Biochemist: A leucine on one of the target's helices sits ringed by side chains from both VH and VL of our antibody Fv. The target is a DUF1488 domain-containing protein from Burkholderia.

Its sequence is: MTNSFGWTYLRRDSDLVFHHQIGSKTFQVQVTHECLGDVFGSDGTREGDEKALSTNMSQIARIATAKALAGAESPLLVTNSDF

The starting Fv is: VH: QVQLVQSGAEVKKPGASVKVSCKASGYSLLDDFMNWVRQAPRQGLEWMGMIFPFRSITRYAQKFKDRVTMTRDTSTSTVYMELSSLRSEDTAVYYCARENIVLGGEEMEMYWGQGTLVTVSS VL: DIVMTQTPLSLSVTPGQPASISCRSSESLVDDFGIQGLYWYLHKPGQPPQLLIYLASTRASGVPDRFSGSGSGTDFTLKISRVEAEDVGVYYCMQAFNLINTFGGGTKVEIK

Here is the predicted structure of the unmutated complex.
């Protein structure tokens, strides 16, 4: 085992939250329900949102990384306006 | 296969600027960090800064902050490091180094360019 | 910027014997989740640097198991259990804790 963090989805109301390692620092990333539907095509169900997140993880991680490098603190919020 | 190919050696006079290129292939330039590291003769490695090409976000070591600029051209998959107000102490080999964004379960990977010798002589 | 202090400056080692290199940081490199932003590199003449260890103790792909990293907080160690001829070069620690990286001064390893 080389990484103490796996991909674990937490829920915050309708949003999905996961932890992302950027450099040696760990950030909480929150992706809005609206973004998962409007940008990534989720059907709005729990399972649809989780699939949309996992399928588009690299694009979501890219945005979260940019926010962290710009000085944002956890949670790094990913919304429609980031696209 | 990830490859980083840097521009050729340069000779500069004090006070000039140098711009070293690093062309990436084998991966998307937008998905990773590009670091710049140098080594002067008989000296250790020195981290200069990094660029995250997705939004052209940079972080610079304090020593270089006022003289270094890192940029990218996504259409040619190339990043650049420009160092201004050159001094003899800036004579060094300059490396670009790609660092992946670690997604869950992935290993860290690091790929280096071949190095670019910059000589600053009066 | 976080200062990294590396000792010794050089080692002369009989082949097959162990080697140990120390690295100390001016600030703790441990984040809120126990992740330590410390890296070890080997730089051989005529080659780019090679990543050996990341996050204090994880070996990079293709690195032999005779290399190990340990330590916590501000004190870190790279060990080579049996030094081989191909291990000659300059070893560097590097921190990447606060998104501004810094290298240690380096440790030259030679064979007696």
């Amino acid at each position: 085992m080389t990484n103490s963090f796996g991909w674990t989805y937490l829920r915050r109301d309708s949003d999905l939250v996961f932890h992302h390692q950027i450099g040696s620092k760990t950030f909480q990333v929150q992706v809005t329900h609206e973004c998962l539907g409007d940008v990534f095509g989720s059907d709005g169900t729990r399972e649809g949102d989780e699939k949309a997140l996992s399928t588009n993880m690299s694009q979501i991680a890219r945005i979260a990384t940019a926010k962290a490098l710009a000085g944002a603190e956890s949670p790094l919020l990913v919304t429609n306006s980031d696209f | 296969q990830v490859q980083l190919v840097q521009s050729g050696a340069e000779v500069k006079k004090p006070g000039a600027s140098v711009k070293v290129s690093c062309k990436a292939s084998g991966y998307s330039l937008l998905d990773d960090f590009m670091n710049w590291v140098r080594q002067a003769p008989r000296q250790g490695l020195e981290w200069m800064g990094m660029i995250f090409p997705f939004r052209s976000i940079t972080r610079y070591a304090q020593k270089f902050k006022d003289r270094v600029t890192m940029t990218r051209d996504t259409s040619t998959s190339t990043v650049y490091m420009e160092l201004s107000s050159l001094r003899s102490e800036d004579t060094a080999v300059y490396y670009c180094a790609r660092e992946n964004i670690v997604l869950g379960g992935e290993e860290m990977e690091m790929y280096w360019g071949q190095g670019t010798l910059v000589t600053v002589s009066s | 910027d976080i200062v990294m202090t590396q000792t010794p400056l050089s080692l002369s080692v009989t082949p097959g014997q162990p080697a140990s290199i120390s690295c100390r940081s001016s600030e703790s490199l441990v984040d809120d989740f126990g992740i330590q932003g410390l890296y070890w590199y080997l730089h051989k003449p005529g080659q780019p640097p090679q990543l050996l260890i990341y996050l204090a103790s994880t070996r990079a792909s293709g690195v032999p198991d005779r290399f190990s990293g340990s330590g916590s907080g501000t004190d870190f160690t790279l060990k080579i259990s049996r030094v081989e001829a191909e291990d000659v070069g300059v070893y560097y620690c590097m921190q990447a804790f606060n998104l501004i990286n810094t290298f240690g001064g380096g440790t030259k390893v030679e064979i007696k």

Structural biologist: That leucine is L69, numbering sequentially along each chain. Binder residues carry VH or VL, and the rest belong to the target. Every structure here is predicted, and every binding outcome is inferred from those models rather than measured. Each trial is compared with the parent, the best design so far.

Biochemist: VH V102, in CDR-H3, grazes target N3, H20 and Q21. Would VH V102P be preferred over the parent?

Structural biologist: Yes, it is predicted to bind better, and it becomes the parent. The proline only brushes W7 and H20, while VL Y39 gains packing against S24. Proline restricts the backbone, so it may help by shaping the loop.

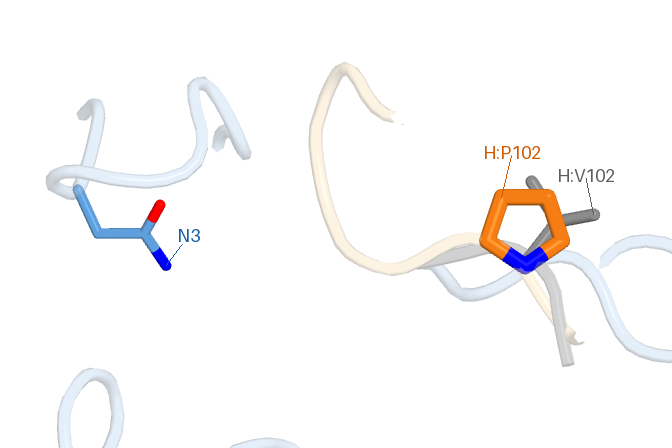
VH V102P near target N3, with the old side chain gray, the new one orange and the target blue. The close-ups each come from a single predicted structure, whose polar contacts are dashed; only those that persist from model to model count as bonds in the text.

Biochemist: VH F33, in CDR-H1, rests against target T65 and L69. Would VH F33H be a stronger or a weaker candidate?

Structural biologist: Far weaker, the prediction suggests, so the parent stays. No reliable binding pose emerges. Histidine is smaller and more polar, and probably covers this nonpolar patch poorly.

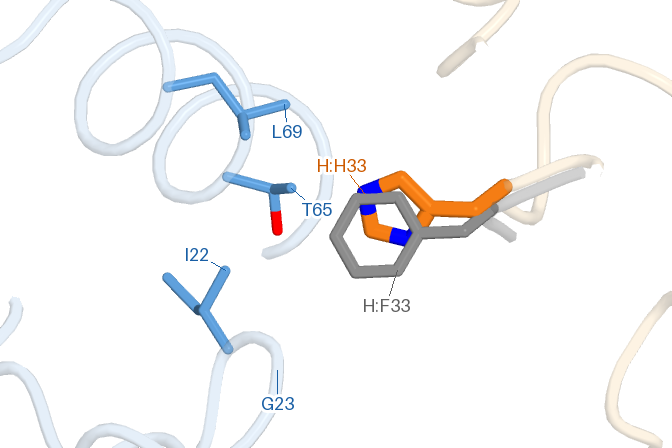
VH F33H laid onto the parent's pose, with target I22, G23, T65 and L69.

Biochemist: VH F52, in CDR-H2, lies across target R62, T65, A66 and L69. If VH F52P were made, would binding suffer?

Structural biologist: Yes, predicted binding suffers badly, and the mutation is dropped. The complex cannot be modelled with confidence. Proline removes a broad ring from the helix face and might also distort the binder's loop.

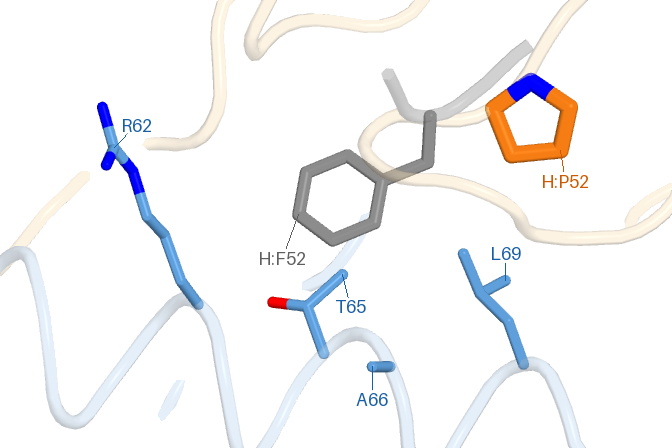
VH F52P with target R62, T65, A66 and L69.

Biochemist: VH G105, in CDR-H3, just reaches target F5. How does binding shift, if at all, with VH G105Y?

Structural biologist: It doesn't shift appreciably in the prediction, so glycine stays. The tyrosine settles against G6, and VH F33 picks up I22. Perhaps the added packing only offsets the loss of glycine's backbone freedom.

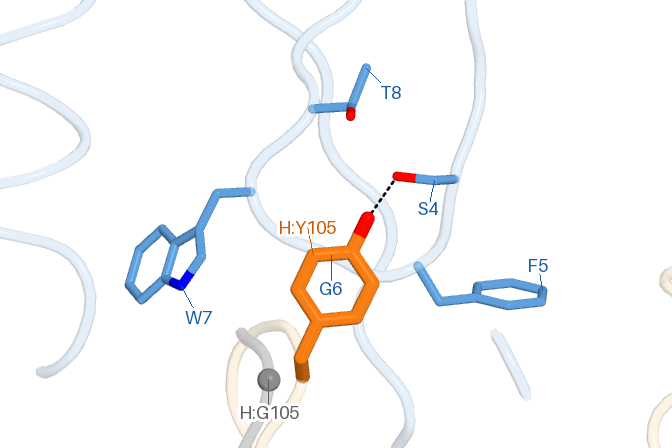
VH G105Y beside target residues S4 through T8.

Biochemist: VL D31, in CDR-L1, hydrogen-bonds to the backbone and side chain of target T26. Predict the consequence of VL D31Y.

Structural biologist: Probably weaker engagement, so aspartate is retained. The tyrosine leans on S24 without those hydrogen bonds. VL Y39 and VL L55 lose their packing on S24, and VH F33 loses L69. A bulky ring seems a poor substitute for a compact acceptor beside this strand.

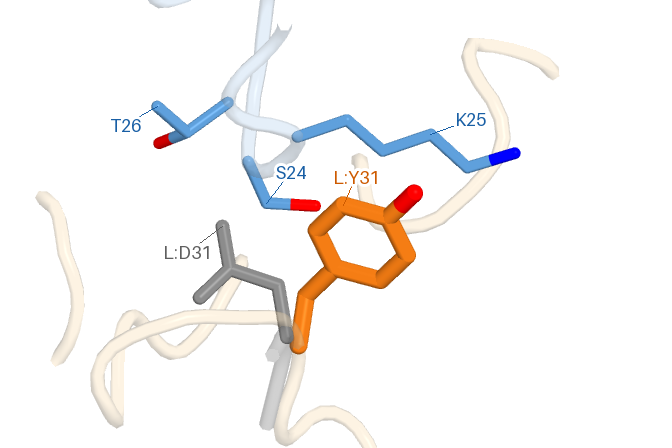
VL D31Y with target S24, K25 and T26.

Biochemist: Back to VH F52, on the target helix from R62 to L69. Would VH F52Y be preferred over the parent?

Structural biologist: No, neither is predicted to bind better, and the parent stands. Tyrosine keeps T65, A66 and L69 but gives up R62. Elsewhere, VH F33 gains I22 and VH L103 loses S58. The conserved ring apparently does the work, with no net benefit from the hydroxyl.

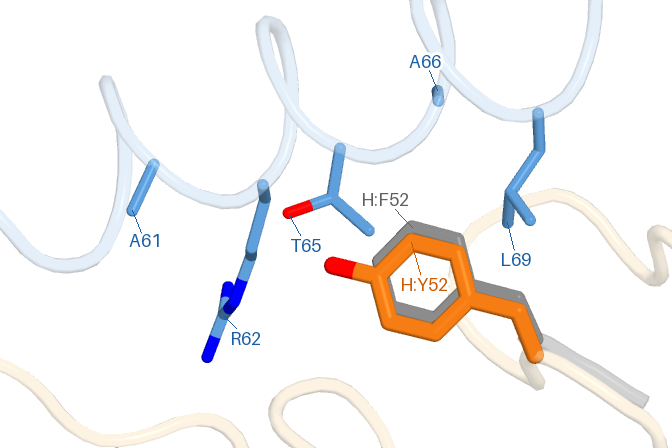
VH F52Y with target A61, R62, T65, A66 and L69.

Biochemist: VH P102 lightly touches target W7 and H20. Would VH P102M make a stronger or a weaker candidate?

Structural biologist: Weaker, by the prediction, so proline remains. Methionine only skims H20 and Q21. VL A96 gains a backbone-to-backbone hydrogen bond with S24, but VH L103 comes off W7. A more flexible loop may position that leucine less well.

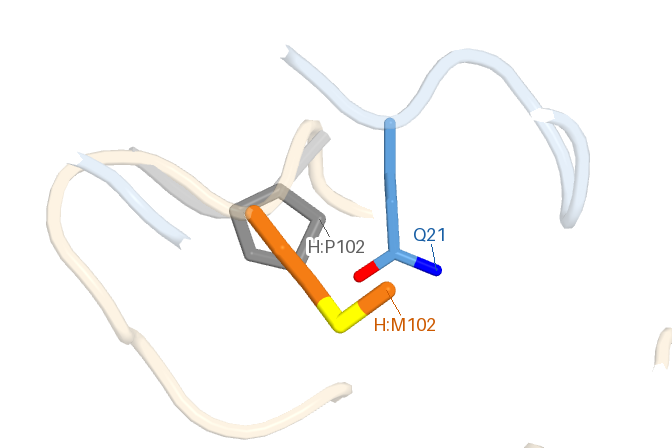
VH P102M near target Q21.

Biochemist: If VH F33S replaced the ring that sits on target T65 and L69, would binding suffer?

Structural biologist: Yes, it is expected to suffer severely, and phenylalanine stays. There is no trustworthy pose to inspect. Taken with the histidine result, this suggests the position needs a large hydrophobic surface, which serine lacks.

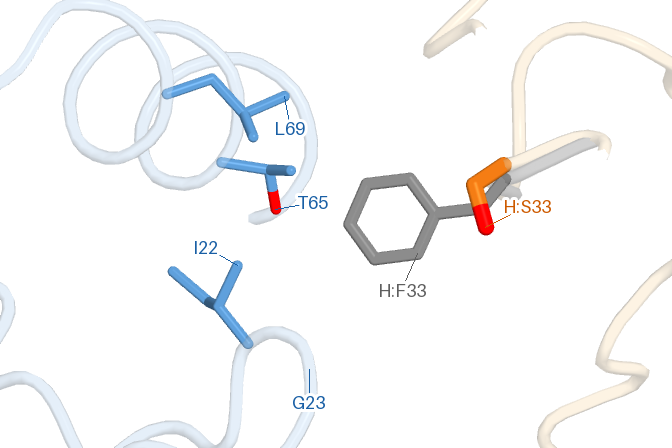
VH F33S laid onto the parent's pose, with target I22, G23, T65 and L69.

Biochemist: VH P102 still makes only glancing contact with target W7 and H20. How does binding shift, if at all, with VH P102W?

Structural biologist: Computed binding shifts downward, so the parent is unchanged. Tryptophan hardly reaches H20. VH F33 and VL L99 gain packing on I22, and VH R55 on A66, while VH L103 loses S58. Proline outranks valine, methionine and tryptophan here, which points to backbone shape mattering more than bulk.

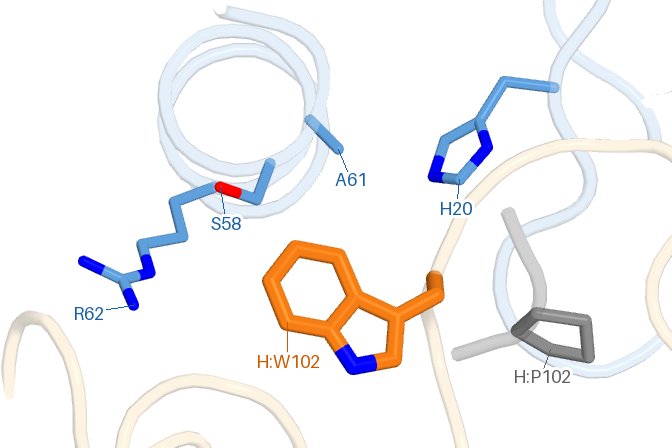
VH P102W with target H20, S58, A61 and R62.

Biochemist: VH S28, in CDR-H1, grazes target R62. What do you predict for VH S28N?

Structural biologist: Probably stronger engagement, and this becomes the parent. Asparagine also just grazes R62, while VH L103 gains packing against F5. The local contacts don't explain the improvement.

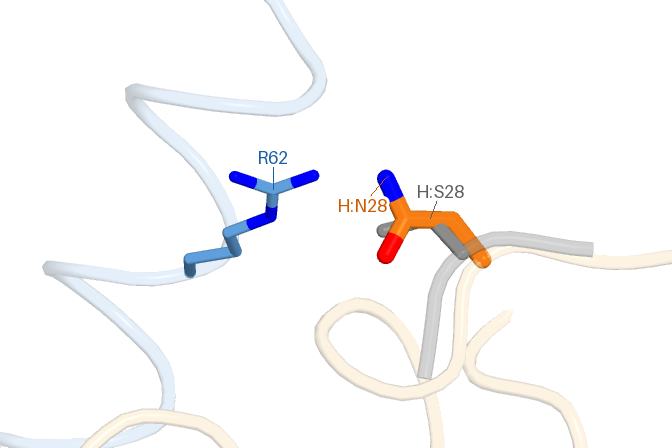
VH S28N beside target R62.

Biochemist: In this parent, VL I35 in CDR-L1 brushes target Q21, S24 and T26. Would VL I35S be preferred?

Structural biologist: Yes, modelled binding is better, and the mutation is carried forward. Serine hydrogen-bonds to the backbone of S24, although F5 loses its packing with VH L103 and its backbone hydrogen bond with VH G105. A small hydroxyl group likely suits this polar stretch better than a loosely placed hydrocarbon.

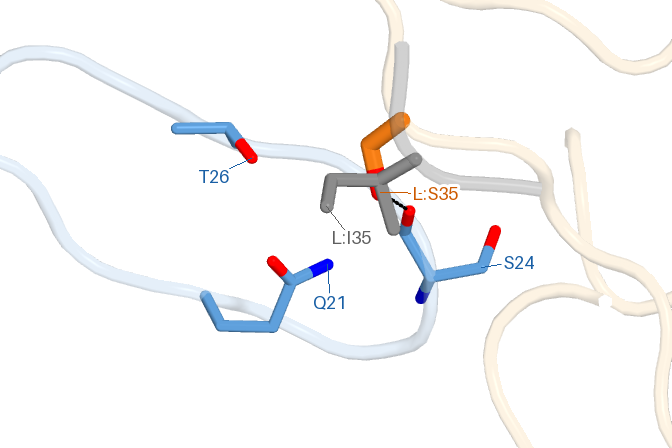
VL I35S with target Q21, S24 and T26.

Biochemist: This trial combines VH I101V/VL Q36N/VL L99Y. VH I101 in CDR-H3 rests on target T65, VL Q36 in CDR-L1 has no consistent contact, and VL L99 in CDR-L3 meets target L69. Is that a stronger or a weaker candidate?

Structural biologist: Stronger, it seems from the prediction, and all three enter the parent. VL Y99 keeps L69, packs against I22 and hydrogen-bonds to the I22 backbone. Next door, VL N98 gains a hydrogen bond to K25. VH V101 only skims H20, Q21, I22 and T65, and VL N36 still has no steady partner. The tyrosine's contacts are suggestive, but no single mutation can take the credit.

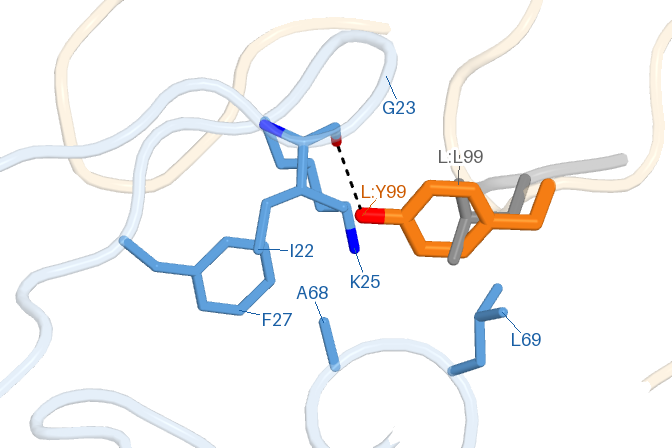
VL L99Y with target I22, G23, K25, F27, A68 and L69.

Biochemist: VL Y99 now touches target I22 and L69 and bonds to the I22 backbone. If VL Y99F were made, would binding suffer?

Structural biologist: No, it is predicted to hold steady, and tyrosine stays. Phenylalanine loses the hydrogen bond but nestles among I22, F27, A68 and L69. Either the bond adds little or the wider hydrophobic packing compensates.

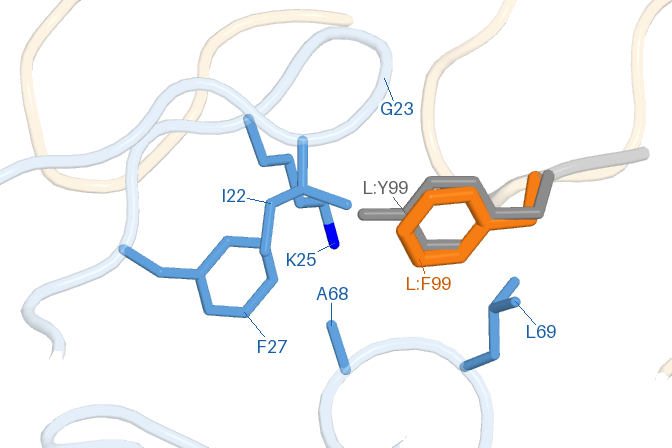
VL Y99F with target I22, G23, K25, F27, A68 and L69.

Biochemist: VH G104, in CDR-H3, has faint contact with target F5 and W7. Can you tell me how binding shifts, if at all, with VH G104P?

Structural biologist: Predicted binding stays about level, so glycine is kept. The proline meets F18 and M57, and VH L103 trades W7 for M57. The loop appears to exchange one hydrophobic patch for another of similar value.

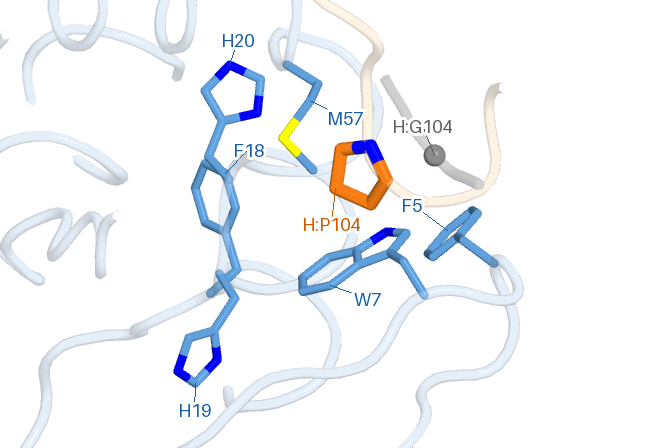
VH G104P with target F5, W7, F18, H19, H20 and M57.

Biochemist: VH F52 now covers target R62, T65 and L69. Predict the consequence of VH F52E.

Structural biologist: Probably much weaker engagement, so the parent stands. No dependable pose is found. Glutamate could in principle pair with R62, but, like proline, it removes the aromatic face that tyrosine preserves, and that is the likely cost.

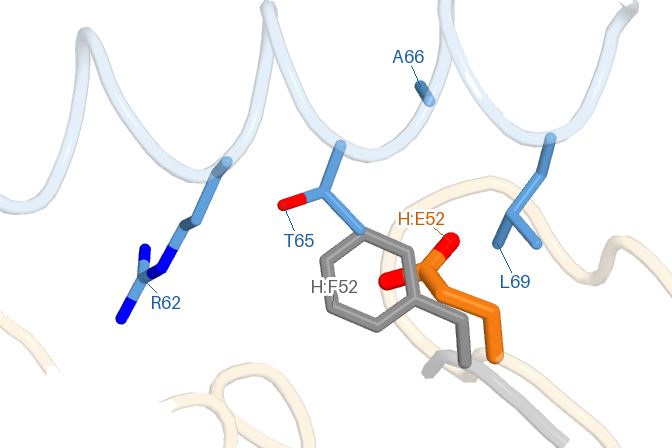
VH F52E with target R62, T65, A66 and L69.

Biochemist: Which design comes out best overall?

Structural biologist: The one carrying VH S28N/I101V/V102P and VL I35S/Q36N/L99Y, which is predicted to bind far better than the start.

Its sequence is: VH: QVQLVQSGAEVKKPGASVKVSCKASGYNLLDDFMNWVRQAPRQGLEWMGMIFPFRSITRYAQKFKDRVTMTRDTSTSTVYMELSSLRSEDTAVYYCARENVPLGGEEMEMYWGQGTLVTVSS VL: DIVMTQTPLSLSVTPGQPASISCRSSESLVDDFGSNGLYWYLHKPGQPPQLLIYLASTRASGVPDRFSGSGSGTDFTLKISRVEAEDVGVYYCMQAFNYINTFGGGTKVEIK

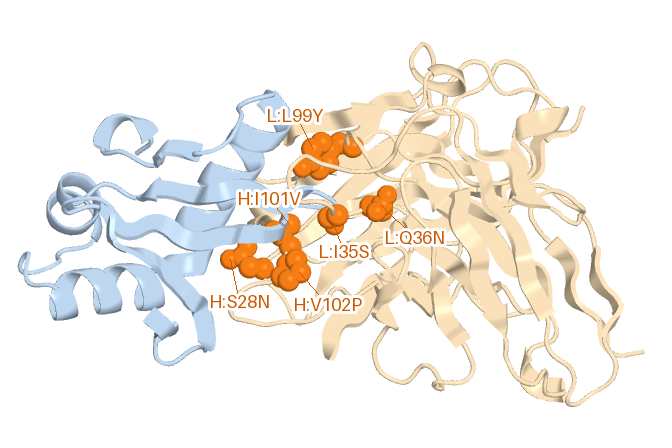
The whole final complex, with the target pale blue, the binder pale orange and side chains that differ from the start as orange spheres.

Biochemist: So what does this target want from a binder?

Structural biologist: The predictions favor aromatic rings around target T65 and L69: phenylalanine at VH 33, and phenylalanine or tyrosine at VH 52 and VL 99. In the model, VH L30, VH M50, VH F54 and VH I57 extend that hydrophobic cover along the helix, VH D31 forms a salt bridge with R62, and VH R59 bonds to the L69 backbone, though no trial tests those positions.

Along target S24 to T26, they favor compact hydrogen-bonding side chains, namely aspartate at VL 31 and serine at VL 35. In CDR-H3 they favor proline at VH 102, beside VH L103, which lies against W7 and S58.

They argue against small or polar replacements at VH 33, losing the aromatic ring at VH 52, and bulky substitutions at VH 102 or VL 31. New packing from VH 104 or VH 105 brings no predicted gain, so added contact alone is a poor reason to keep a mutation.